How does a small protein grip a surface where greasy side chains lie beside an exposed strand edge and scattered charges? It has to cover the nonpolar atoms without stranding polar groups that would otherwise bond to water. That is the problem posed here to a 72-residue minibinder by the response regulatory domain of stress response regulator protein 1 from Clavispora lusitaniae.

Target sequence: SFLLVDDNEINLRIFRRMLLKLFPNASVRTVQESASVEISHRTLSHYHLIFLDIEMPIVTGTEIASKVRSSRELDQVGLIAVTTKYLCADLELYEKLGFDFTFRKPVEYPTNYILQKIEQ

Starting binder: MSRYLKNMRMAYRIAKALAALFAEASGEESEELGFRAVLRTSKGTRVYDFSGSEAGIAEFERLLRKAEEEDQ

Every structure and binding outcome here is computed, and none is measured. Each variant changes the binder and is compared with the parent sequence, the best design so far.

What do A17→L and F22→N do in the binder's first helix?

Prediction: This variant is expected to be a weaker binder. L17 meets target M18 and L22 as alanine does, but N22 gives up most of the ring's packing against target P106, Y109 and P110, a plausible source of the loss.

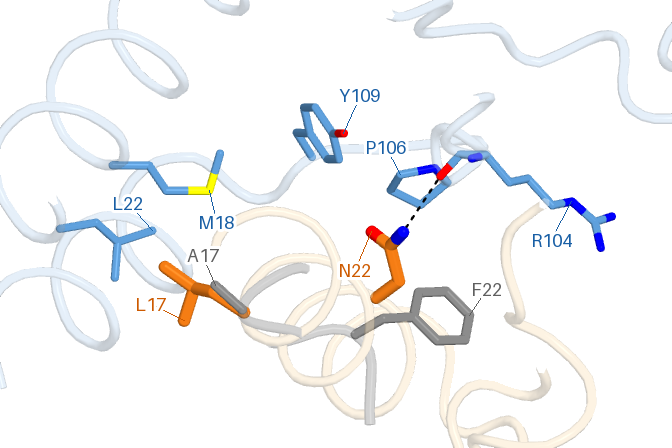
F22→N and A17→L near target M18, L22, P106 and Y109, with the old binder overlaid on the new pose (old side chains gray, new orange, target blue). These views use one predicted model apiece and draw its polar contacts as dashes; the discussion ignores those that don't recur across predictions.

How do M8→Q, A25→E and A37→L fare?

Prediction: Together they are predicted to impair binding. Methionine rests on target D100 and F101, whereas Q8 only grazes F101. E25 trades contact with target P110 for hydrogen bonds to Y113, and L37 stays on target F101. The new bonds apparently fail to repay the lost packing.

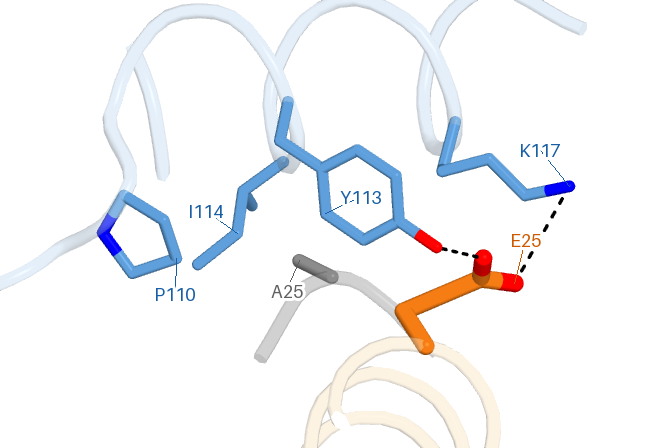
A25→E beside target P110, Y113, I114 and K117.

What follows from A17→Q, R36→A and F60→I?

Prediction: The combination is predicted to be damaging. Positions 17 and 36 keep their partners, but I60, in the second helix, loses phenylalanine's contact with target F101, which may account for the decline.

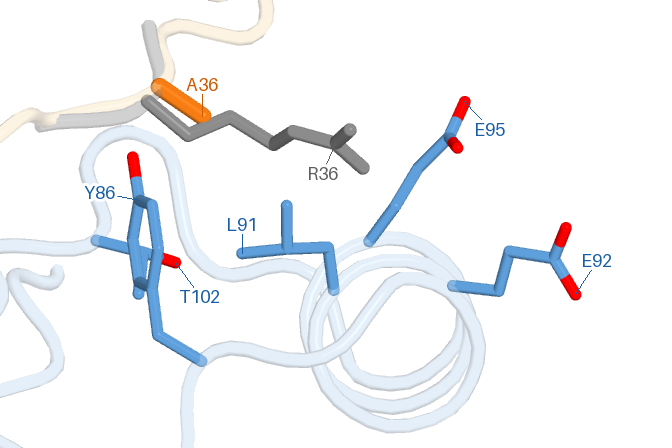
R36→A near target Y86, L91 and T102.

What about R3→N, L33→Q and R40→G?

Prediction: A weaker binder is expected. N3 nearly loses target Q76, loop residue Q33 leaves target P106, and G40 cannot form arginine's salt bridge with target D100. Any of these losses could contribute.

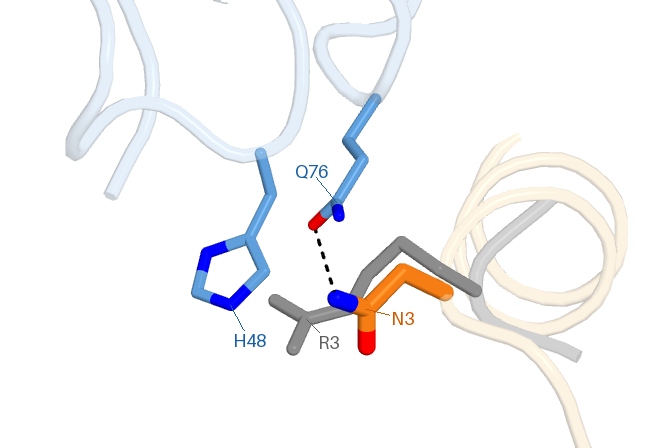
R3→N beside target H48 and Q76.

What happens with M8→R and A37→T?

Prediction: The pair is predicted to impair binding severely, and no reliable complex emerges. In the parent sequence, helix residue M8 and strand residue A37 both lie against target F101, so added charge and polarity may suit that ring poorly.

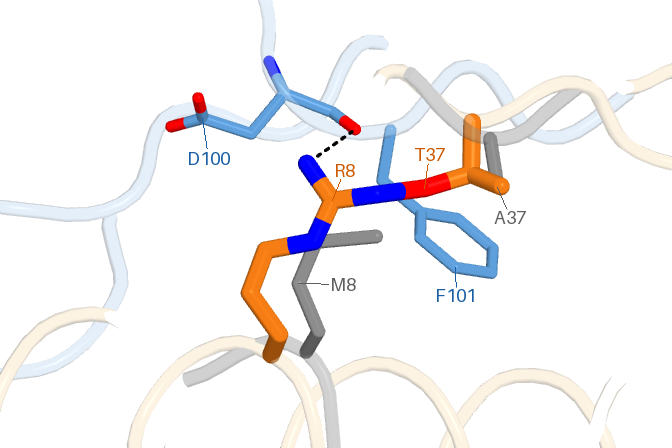
M8→R and A37→T with target D100 and F101.

How does the binder respond to R13→E, E24→G and G34→A?

Prediction: These changes are predicted to be tolerated, with no real gain, so the parent sequence stays. E13 loses a hydrogen bond to target L22, and G24 exchanges a salt bridge with target K117 for a backbone bond to Y113. A34 keeps its backbone bond to target R104 and adds packing there and on Y86, perhaps compensating.

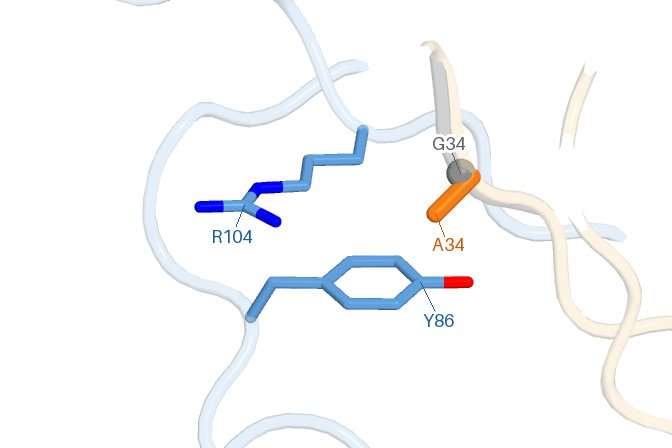
G34→A beside target Y86 and R104.

Where do A15→E and F60→L lead?

Prediction: The result is expected to be a weaker binder. E15 still meets target F103 and L60 still meets target F101, although binder F50 loses that ring. A carboxylate pressed against phenylalanine probably pays a price for shedding water.

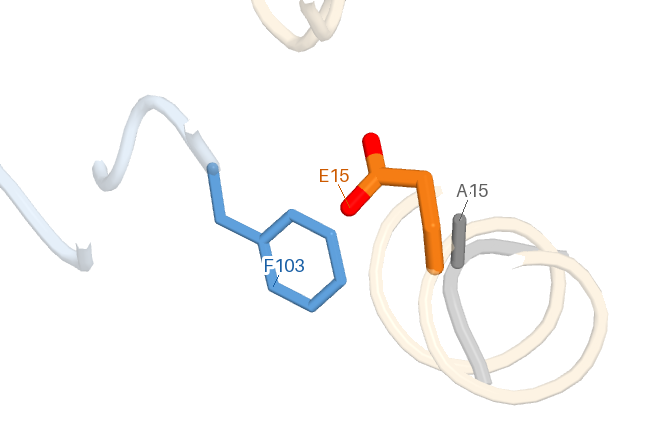
A15→E next to target F103.

What is the effect of R3→K, E24→G and R36→Q?

Prediction: Binding is predicted to be essentially unchanged, and the parent sequence is kept. Contact with target Q76 fades and the salt bridge to target K117 disappears. Q36 preserves arginine's packing on target L91 and backbone bonds to Y86 and T102, none of which requires a charge.

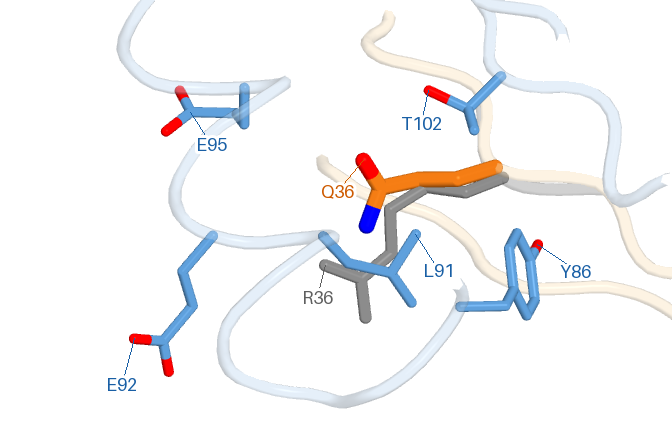
R36→Q near target Y86, L91 and T102.

What comes of R3→Q, I14→N and V47→G?

Prediction: This set is predicted to be damaging. Isoleucine reaches target L19, L22, F23, F51 and F103, while N14 retains only F23, and the binder shifts. Q3 stays on target Q76 and G47 gains a backbone bond to target E95, leaving the lost nonpolar packing as the likeliest cause.

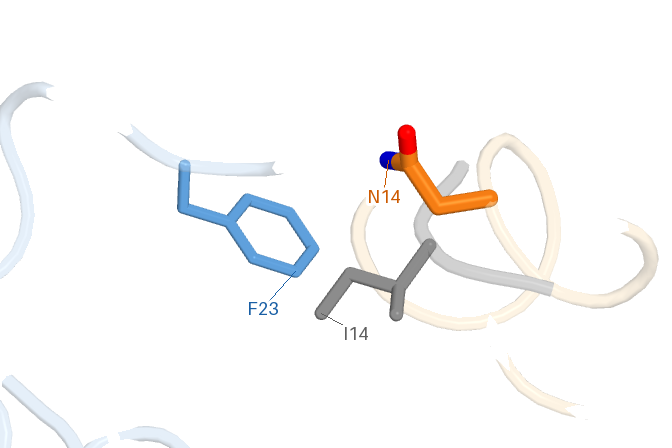
I14→N near target F23, with the old binder overlaid on the new pose.

How do M8→L, E24→L and F35→H affect the interface?

Prediction: They are predicted to impair binding. L8 loses target F101, and L24 touches target K117 without a salt bridge. H35 keeps phenylalanine's partners, including target F101 and F103, but its more polar ring may match them less well.

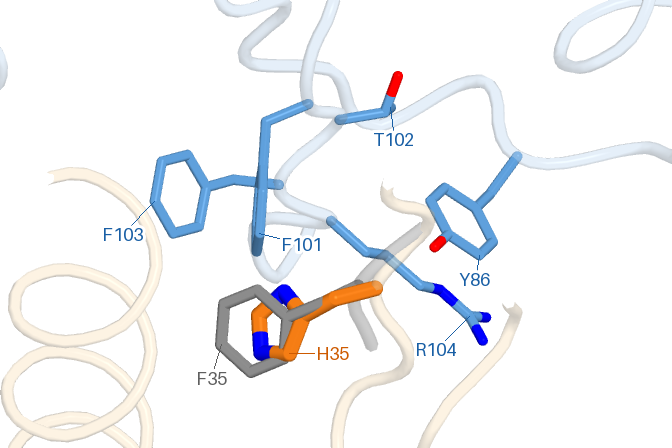
F35→H among target Y86, F101 and F103.

What do I14→F, S26→V and A37→Y bring?

Prediction: The variant is expected to be a weaker binder. F14 gains target F15 and M18 but loses F23 and F103. V26 reaches target Y109, and Y37 remains on target F101, which binder M8 leaves. The larger rings may disturb the helix's fit.

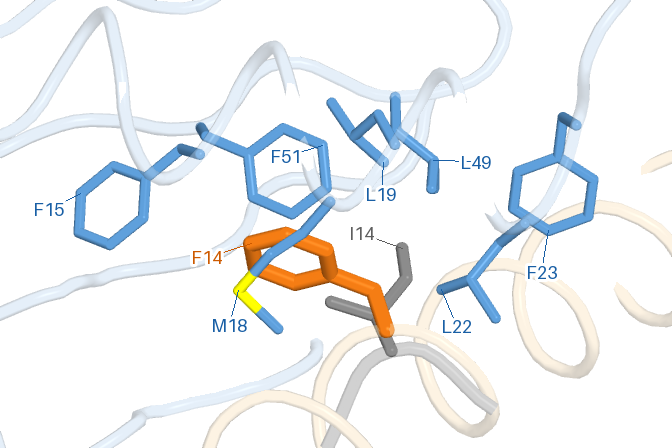
I14→F among target F15, M18, L19, L22, F23 and F51.

And I14→R with R40→A?

Prediction: A much weaker binder is expected, with no dependable bound arrangement. A charge replaces the isoleucine lodged among target leucines and phenylalanines, and A40 cannot form the salt bridge to target D100. Burying that charge is probably the greater cost.

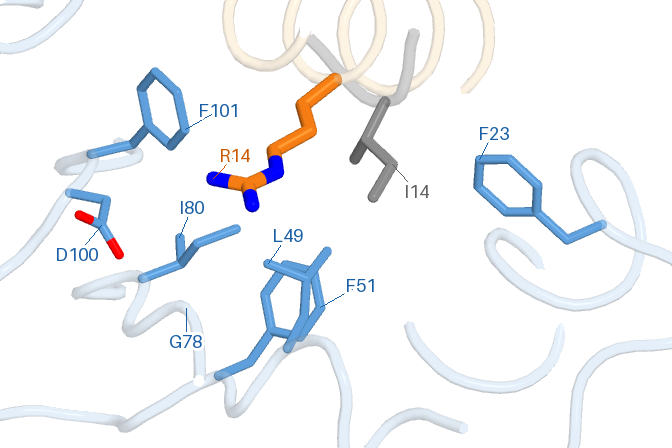
I14→R with target F23, L49, F51, I80 and F101.

What happens with A11→L and L18→R?

Prediction: The pair is predicted to improve binding greatly, and this variant becomes the parent sequence. Alanine touches only target F101, whereas L11 also reaches target L49, F51, I80 and F103, apparently filling hydrophobic space over the sheet. R18 keeps target M18, adds F103 and hydrogen-bonds to the R104 backbone. Either change or both may drive the gain, which comes despite losing binder R40's salt bridge.

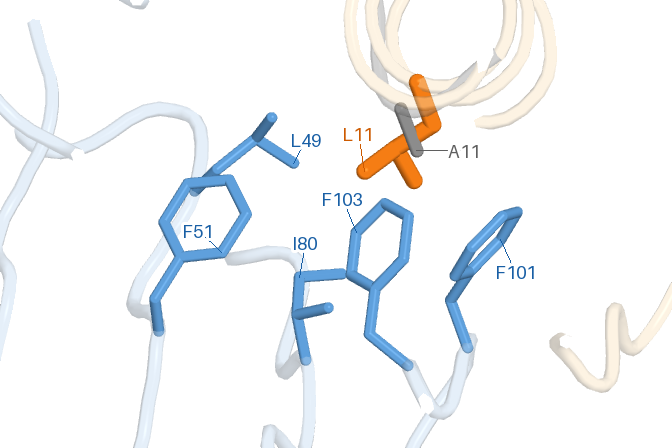
A11→L among target L49, F51, I80, F101 and F103.

How do I14→L and R36→V compare with this parent sequence?

Prediction: They are predicted to be damaging. L14 exchanges target F23 for M18 and F51. V36 keeps its backbone pairing with target T102 but loses the hydrogen bond to Y86 and the salt bridge to E95 that arginine makes in this parent sequence, which may explain the setback.

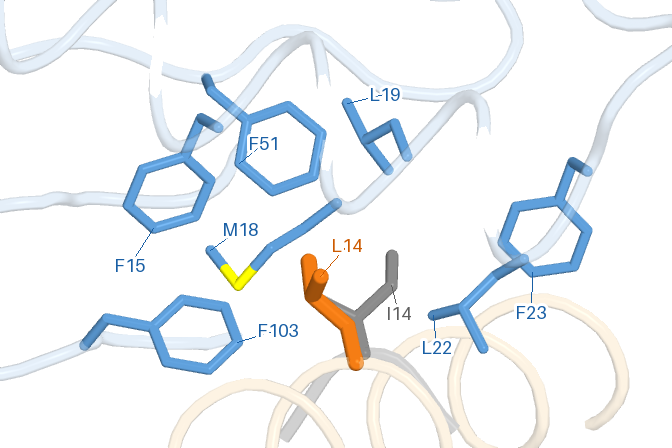
I14→L among target M18, L19, L22, F23, F51 and F103.

What results from A17→L, R36→V and D49→L?

Prediction: This is expected to be a far weaker binder, and its placement is uncertain. In the parent sequence, A17 rests on target M18 and L22, R36 pairs with target T102, and D49 skims target L91. There are no trustworthy new contacts to explain the drop.

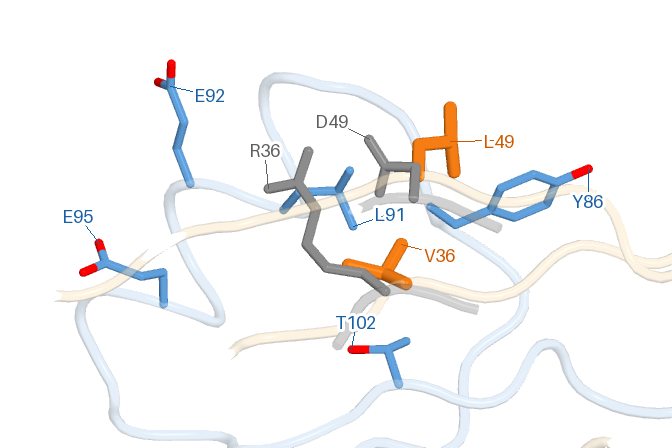
R36→V and D49→L with target Y86, L91, E95 and T102.

What about A17→L, S26→L and D49→L?

Prediction: These changes are predicted to be advantageous, and all enter the parent sequence. L17 adds target K21 to M18 and L22, L26 brushes target Y109, and binder L49, on the second strand, settles against target Y86. Broader nonpolar contact plausibly helps. The contrast with the previous variant casts suspicion on R36→V, although S26→L also differs.

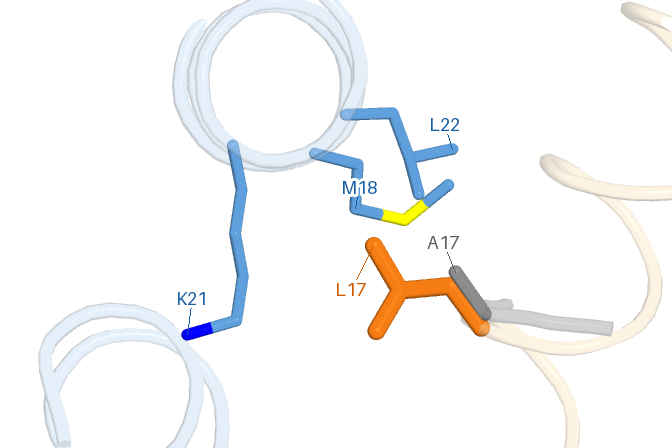
A17→L beside target M18, K21 and L22.

How do F22→V and R36→V fare?

Prediction: They are predicted to impair binding sharply, leaving no credible complex. Valine probably cannot span target P106, Y109 and I114 as F22 does, and V36 replaces an arginine lying against target L91. Their separate costs are unknown.

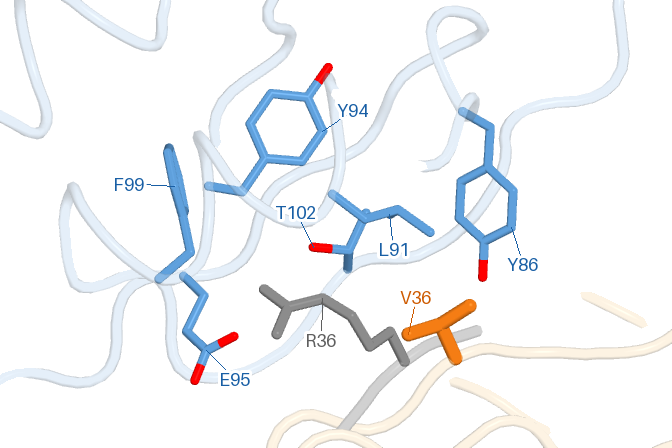
R36→V near target Y86, L91, E95 and T102, with the variant overlaid on the earlier design's pose.

The best design carries A11→L, A17→L, L18→R, S26→L and D49→L, and is expected to be a much stronger binder than the start, with a confidently modelled interface.

Final binder: MSRYLKNMRMLYRIAKLRAALFAEALGEESEELGFRAVLRTSKGTRVYLFSGSEAGIAEFERLLRKAEEEDQ

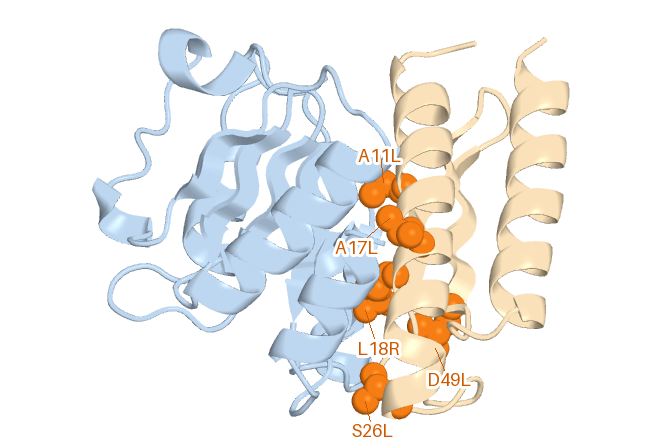
The final complex, with the target pale blue, the binder pale orange and side chains that differ from the start as orange spheres.

The predictions favor a binder helix that covers the target's hydrophobic face around F101 and F103, using methionine at 8, leucine at 11, isoleucine at 14 and alanine at 15. At the margins they favor leucine at 17 and 49, and an arginine at 18 that both packs and hydrogen-bonds. Phenylalanines at binder 22, 35 and 60 meet target rings, while binder 34, 36 and 38 pair their backbones with target R104, T102 and D100. Salt bridges from binder 24 and 40 appear dispensable.

Because the changes come in groups, the cautions are inferences: avoid polar or charged side chains at binder 8, 14 and 15, smaller ones at 22, extra bulk at 37, and valine at 36.